Student: What chemical problem does this site on the ankyrin repeat domain-containing protein from Bacillota pose for a binder?

Tutor: Its helices expose aromatic and aliphatic side chains among arginines and glutamates. A binder has to cover the greasy surface while leaving the nearby charges either paired or in water.

Student: Here is the target sequence: MTAEKLFELACAGETETLRELYHSGQRLDVTYEKFGKEHSLIMGAFRNRQWHTVRWLLGNGAKLTPAEQAEINDRYQEMRLIEEMQENS

And here is the starting design, a minibinder of 70 residues: NREARRLREQVRQLRIAKEKIKADPTLQEEAVVERKKESGSDVPISPSTAITILLVFAFDLRDQLLAAAQ

The predicted pose of the binder on its target:
Amino acid sequence: MTAEKLFELACAGETETLRELYHSGQRLDVTYEKFGKEHSLIMGAFRNRQWHTVRWLLGNGAKLTPAEQAEINDRYQEMRLIEEMQENS
Amino acid sequence: NREARRLREQVRQLRIAKEKIKADPTLQEEAVVERKKESGSDVPISPSTAITILLVFAFDLRDQLLAAAQ
């Protein structure tokens, strides 16, 4: 399976397909290159709000680069700020 | 709206769980390393990974809350 196809599956939230491929021996620690940048399956799923797929990848040993970890942390802090403002109501 | 109240409670419980993991990450780290060695399963729960999973779960609940507000 190509890295491009795996990335598409992650972005689409096809967790069951990825699980079947993983159990058949497919490595999921691959990156897909687009526009001169490398994209991990985790961040493809994350940026497309495929939360179940992100959790599954992390639970199966996928690792985030420091930059990827920072992006997730930044999005969480933004969510926290919105929640704190809404707590006044 | 019972569903929205339930989801807010789950977010609150996630915050509590996140702080527990931050307070004692070494216990989680030891268990994760031992499980990787024995099982051959790729289900590691390092403290940093566990925290990230909780953050992602918070995003999931946030989306569910917004959908329920429709």

How do they meet?

Tutor: All structures and outcomes here come from computation, with nothing measured by experiment. The binder's third helix supplies most of the interface. Its T49, T52 and I53 rest on target L58, its V56 and F59 lie against target W51, and its D60 and D63 form salt bridges with target R55 and R49, respectively. Each variant is built on the best design so far, the parent, and compared with it.

Student: What does V11E do in the first helix?

Tutor: It ranks about the same, so the parent stays. Binder V11 only grazes target E83, and glutamate puts a negative charge near that acid. Meanwhile, binder R62 comes to lie against the same residue. Any repulsion seems to be small or offset.

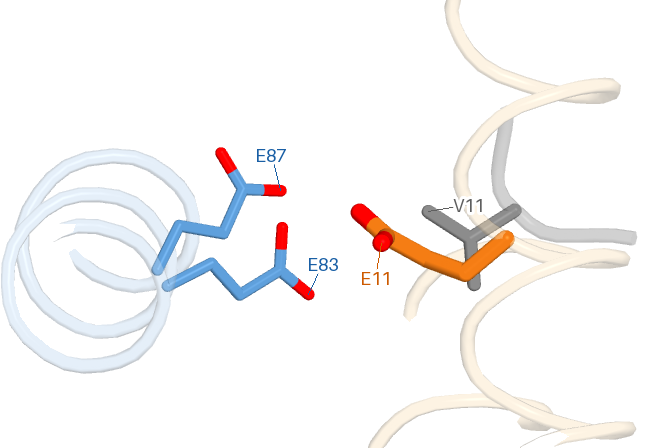
Binder mutation V11E near target E83 and E87, with the old side chain gray, the new one orange and target residues blue. Throughout, dashed lines are the polar contacts of just the one model drawn; only those that persist from model to model count as bonds in the text.

Student: And S48E together with L55M, in the third helix?

Tutor: Predicted affinity rises, and this variant becomes the parent. Neither serine nor glutamate at binder position 48 holds a lasting contact here, while M55 lies on target Y76 as leucine does. Flexible methionine may fit the ring more comfortably, but the effects of the two mutations cannot be separated.

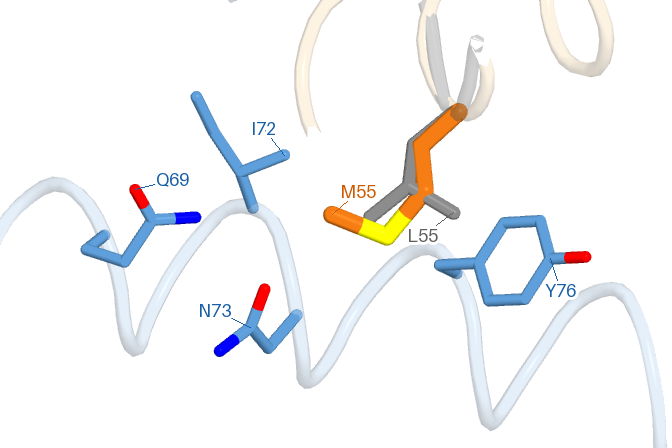
Binder mutation L55M with target Q69, I72, N73 and Y76.

Student: How does L65Y fare, near the end of that helix?

Tutor: The ranking hardly moves, and leucine is retained. Binder L65 has no regular partner on the target, and the longer tyrosine only brushes target E83 and Q86. In this parent, so light a touch apparently adds little.

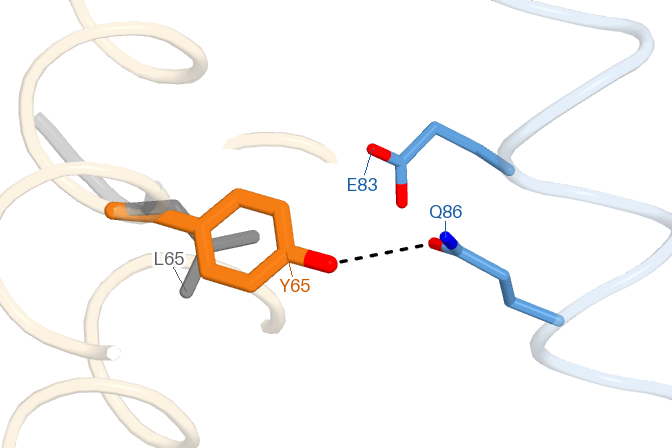
Binder mutation L65Y with target E83 and Q86.

Student: What about reversing a charge in the second helix with R35E?

Tutor: Predicted affinity is essentially unchanged, so R35 stays. The binder's arginine skims target G59, and glutamate gives up even that contact. This position seems too peripheral for its charge to matter much here.

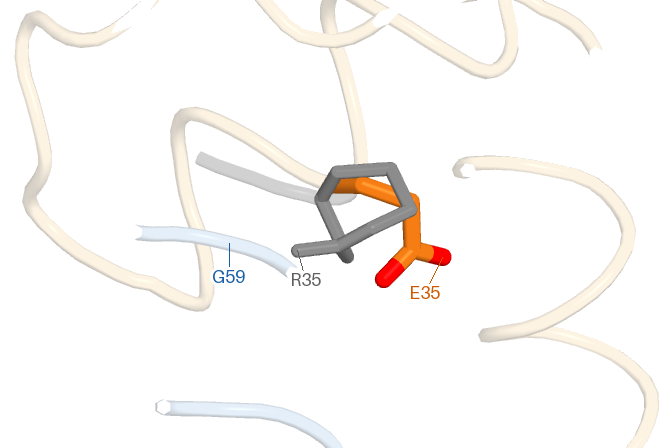
Binder mutation R35E with target G59.

Student: Suppose I45M, in the loop before the third helix, comes with D60A in the helix itself?

Tutor: That variant ranks worse and is set aside. Binder A60 still touches target W51 but cannot form aspartate's salt bridge with target R55, and binder V56 also loses touch with that arginine. In the loop, M45 meets target G59 more lightly than isoleucine does. The missing charge pair is a plausible cause, though either mutation could contribute.

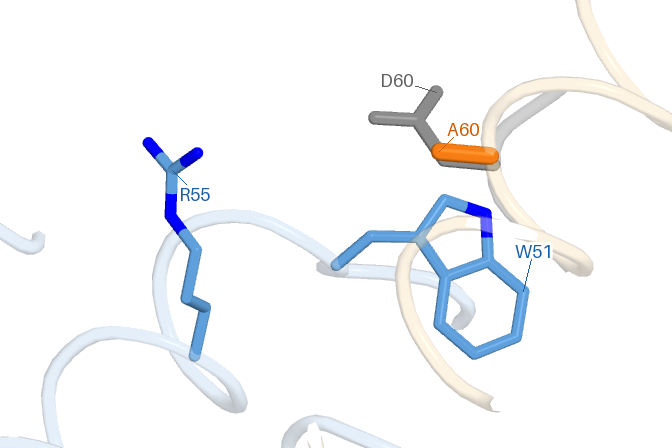
Binder mutation D60A with target W51 and R55.

Student: What happens with D60S alone?

Tutor: It is a predicted loss, and the parent keeps D60. Serine preserves the contact with target W51, but the salt bridge to target R55 disappears. With no other mutation involved, this suggests that the arginine needs an acidic partner when the binder covers it.

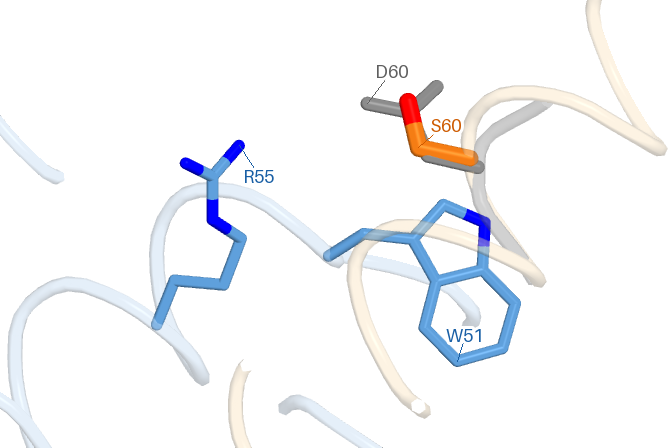
Binder mutation D60S with target W51 and R55.

Student: And if D60S is paired with F57D, about one helical turn away?

Tutor: The pair outperforms the parent in silico, and both mutations carry forward. Binder F57 simply leans on target R55, whereas D57 forms a salt bridge with it, and S60 stays against target W51. Elsewhere, binder R15 pairs with target E87, and binder S41 and V43 engage target N60, although binder V56 leaves R55.

Since D60S alone ranks worse on the same parent, F57D makes the difference. The likely reason is that the target arginine again has a countercharge, perhaps a better placed one.

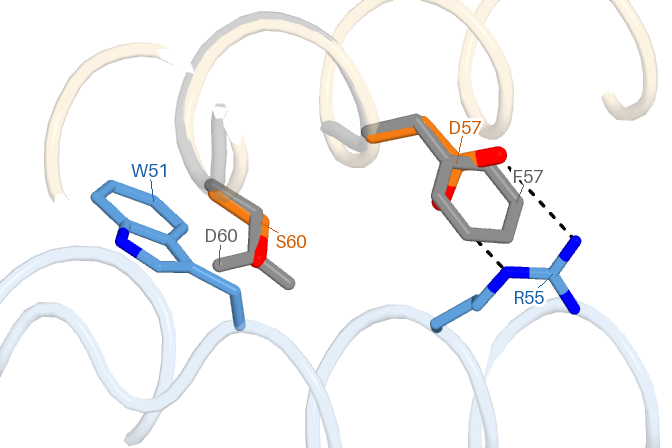
Binder mutations F57D and D60S with target W51 and R55.

Student: What comes of D57G with D63L, both in the third helix?

Tutor: Predicted affinity falls sharply, and neither is kept. The variant cannot be placed reliably on the target, so its contacts are unknown. In the parent, D57 pairs with target R55, while D63 pairs with target R49 and hydrogen bonds to target W51. Neither replacement side chain can do that work, and glycine may also loosen the helix. How the cost divides between them remains open.

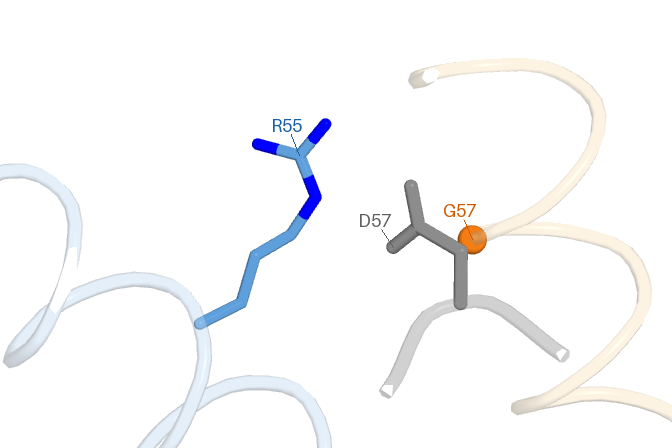
Binder mutation D57G with target R55, the variant laid onto the parent's pose.

Student: How about E38K in the second helix plus R62Y in the third?

Tutor: They rank level with the parent, which stays. Lysine at binder position 38 gives up glutamate's salt bridge to target R55. Binder Y62 lies against target M79 and E83 as arginine does, but without the ionic link to E83. In possible compensation, binder D63 settles against target W51, and binder R35 no longer sits near the like charge of R55. Binder D57 may also make the acid at 38 dispensable.

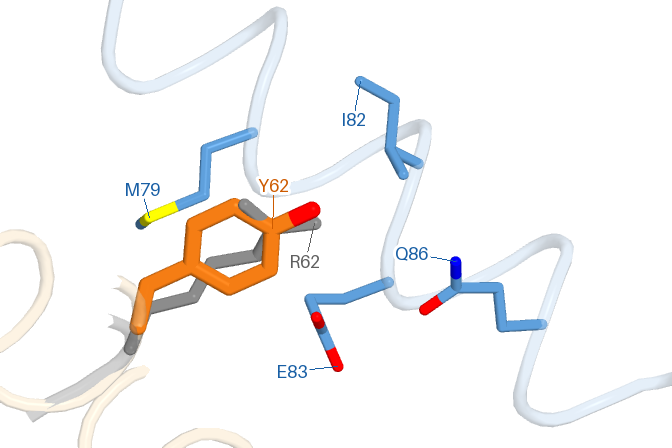
Binder mutation R62Y with target M79, I82, E83 and Q86.

Student: And R62L by itself?

Tutor: There is no appreciable change in rank, and R62 remains. Leucine keeps the contact with target M79 and drops those with target E83. Arginine, tyrosine and leucine can all offer the methionine a nonpolar surface, so the salt bridge from this position appears optional.

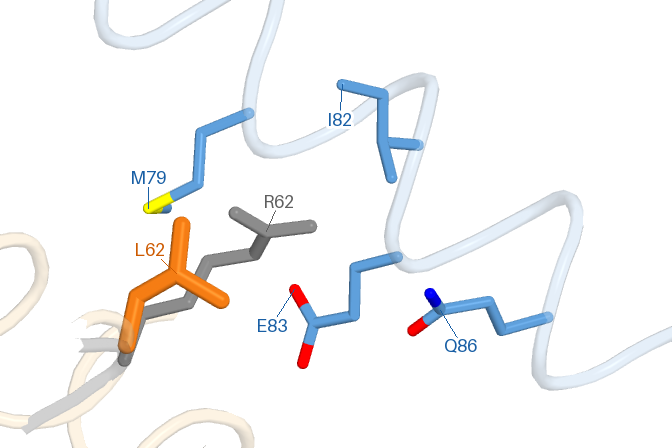
Binder mutation R62L with target M79, I82, E83 and Q86.

Student: What is the effect of S39A, in the second helix?

Tutor: It brings a large predicted gain and gives us a new parent. Both serine and alanine sit against target G59. Farther off, binder R15 gains a salt bridge with target E84 and stops pressing on target R80.

Glycine has no side chain, so it allows a close approach. Alanine may suit that spot because it has no hydroxyl to strip of water, and it also favors a helix more than serine does. That is an inference, as the local contacts do not explain so large an effect.

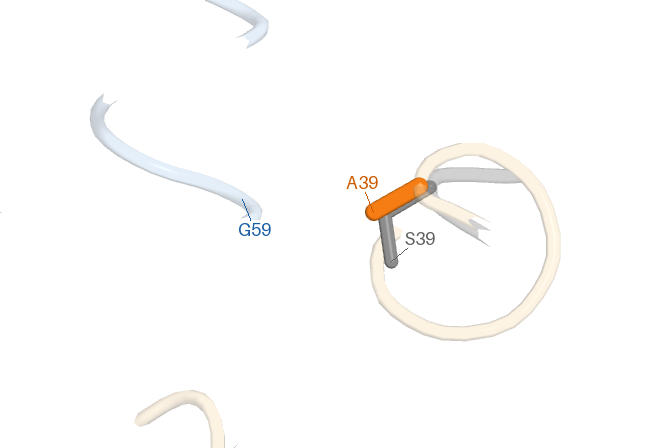
Binder mutation S39A with target G59.

Student: What if S60D puts the aspartate back in the third helix?

Tutor: The variant underperforms in silico, so serine stays. Binder D60 keeps the contact with target W51 and bridges to target R55 again. However, binder E38 loses its own bridge to R55, and binder R15 loses target E84. With D57 already serving the arginine, another acid so close may crowd in too much negative charge. That would explain why D60 is favored over serine only when D57 is absent.

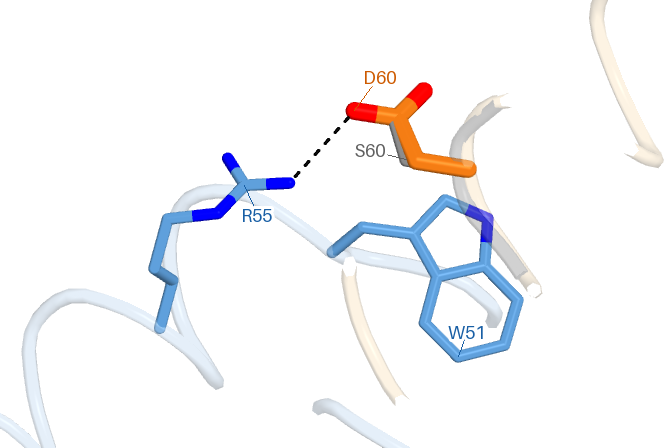
Binder mutation S60D with target W51 and R55.

Student: How do the neighboring mutations E38D and A39K fare in the second helix?

Tutor: They rank far worse and are dropped. The shorter acid at binder position 38 no longer reaches target R55, while K39 still meets target G59. Binder V43 loses target N60, and binder R15 loses its bridges to target E84 and E87. A bulky lysine in alanine's place may shift the whole binder, although this pair does not isolate its effect.

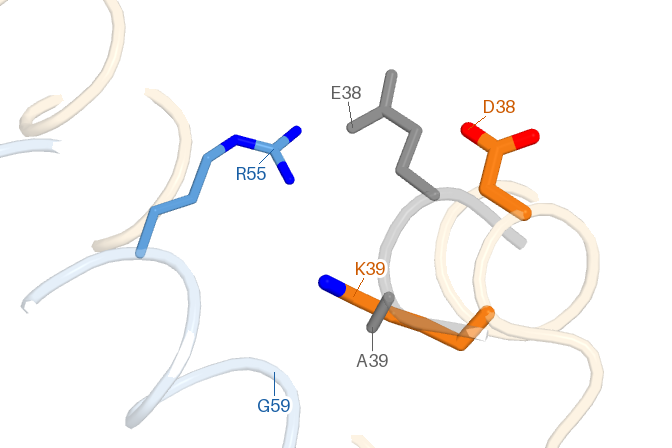
Binder mutations E38D and A39K with target R55 and G59.

Student: What does L65P do in the third helix?

Tutor: The predicted loss is large, and the parent stands. Leucine only grazes target E83, and proline has no stable contact, so little is lost locally. Yet binder R15 gives up target E84 and E87 and ends up against the positive charge of target R80. Proline lacks the backbone NH that a helix uses for hydrogen bonding, so it probably distorts this segment and alters how the binder sits.

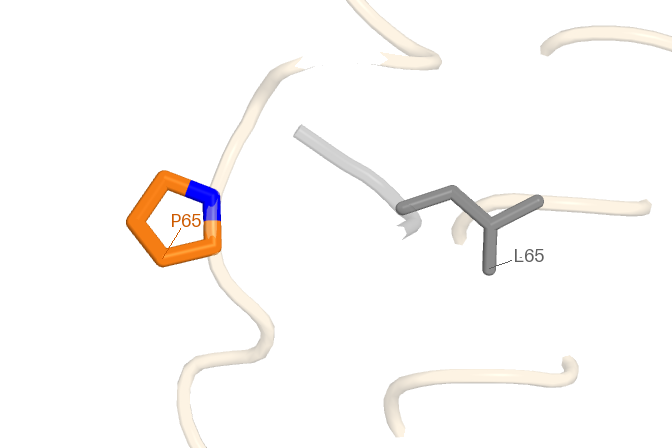
Binder mutation L65P, with the parent laid onto the variant's pose and no target residue near enough to draw.

Student: And L65Y on the present parent?

Tutor: Here it ranks better and is carried forward. Where leucine scarcely reaches target E83, tyrosine rests against it. The same mutation is neutral in the earlier parent that lacks F57D, D60S and S39A, so those changes may position the helix where the ring becomes useful. A neutral result need not hold in another background.

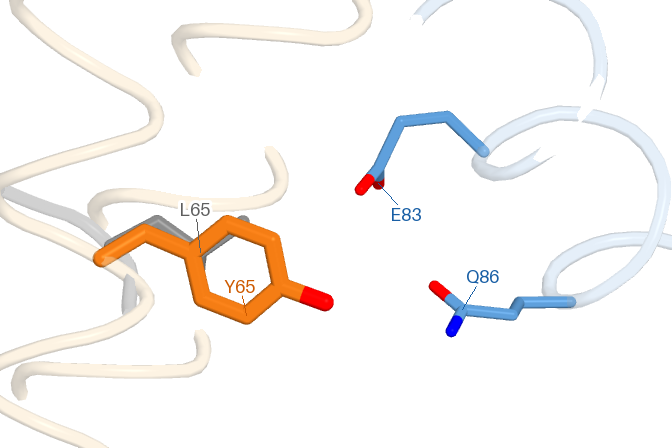
Binder mutation L65Y with target E83 and Q86.

Student: What happens with V43H in the loop and V56D in the third helix?

Tutor: Predicted affinity falls steeply, so both valines stay. No dependable model of the complex emerges to show the new contacts. In the parent, V43 rests on target N60, and V56 sits against target W51 and V54. Burying an aspartate on that nonpolar patch is probably costly, though the histidine may share the blame.

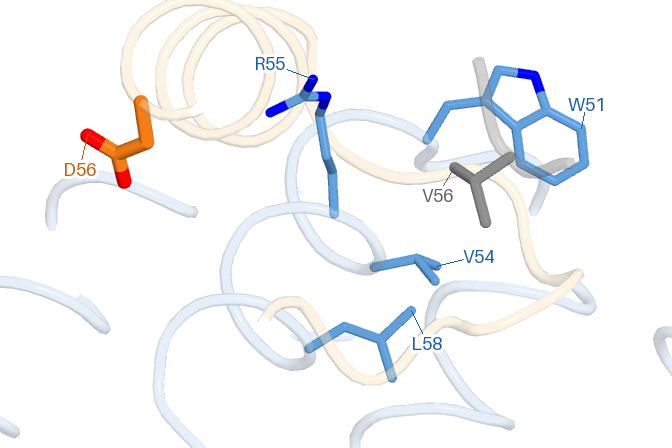
Binder mutation V56D with target W51, V54, R55 and L58, the variant laid onto the parent's pose.

Student: What about the loop mutation I45M on its own?

Tutor: Predicted affinity rises, and M45 is kept. Isoleucine sits against target G59, whereas methionine lightly brushes both L58 and G59 on the target. Binder D57 loses some close packing with target R55 but retains the salt bridge. These contacts do not explain the gain. The result does point toward D60A as the cost in the earlier pairing, though the parent differs.

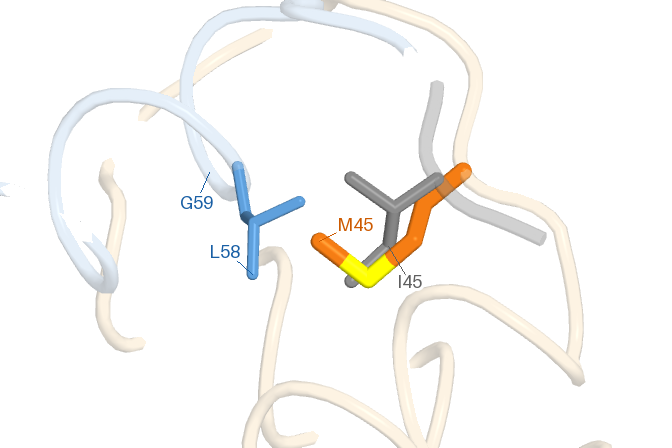
Binder mutation I45M with target L58 and G59.

Student: Which design ranks best overall?

Tutor: That last variant, which ranks far better than the start and has a confidently predicted interface. It carries S39A, I45M, S48E, L55M, F57D, D60S and L65Y.

Its sequence is: NREARRLREQVRQLRIAKEKIKADPTLQEEAVVERKKEAGSDVPMSPETAITILMVDAFSLRDQYLAAAQ

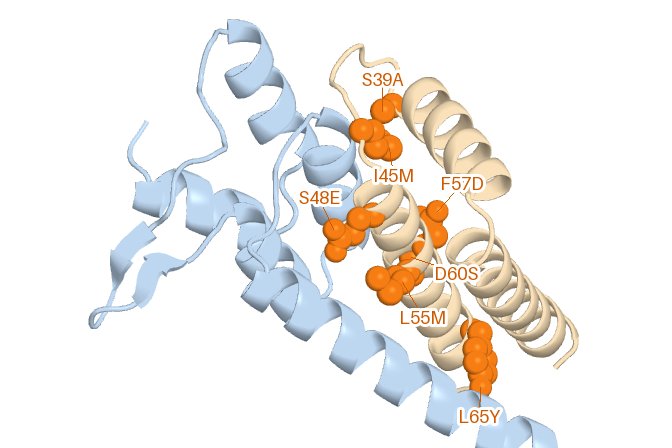
The whole final complex, with the target pale blue, the binder pale orange and the side chains that differ from the start as orange spheres.

Student: So what does this target want from a binder?

Tutor: The predictions favor an intact third helix with a largely nonpolar face. Binder T49, T52 and I53 cover target L58, M55 lies on target Y76, V56 meets target W51 and V54, and F59 sits among target F46, W51, R75 and Y76.

Around that core, they favor matched charges: aspartate at binder position 57 for target R55, with serine at 60, aspartate at 63 for target R49, and arginine at 15 for target E84 and E87. They also prefer a small alanine at binder position 39 against target G59 and, in this background, methionine at 45 and tyrosine at 65. Binder positions 11, 35 and 62 tolerate the replacements tried.

They argue against leaving target R55 without an acid, crowding it with acids at both binder positions 57 and 60, or putting proline at 65. Paired mutations also suggest, less directly, avoiding a charge at binder position 56, a bulky residue at 39 and the removal of the acid at 63.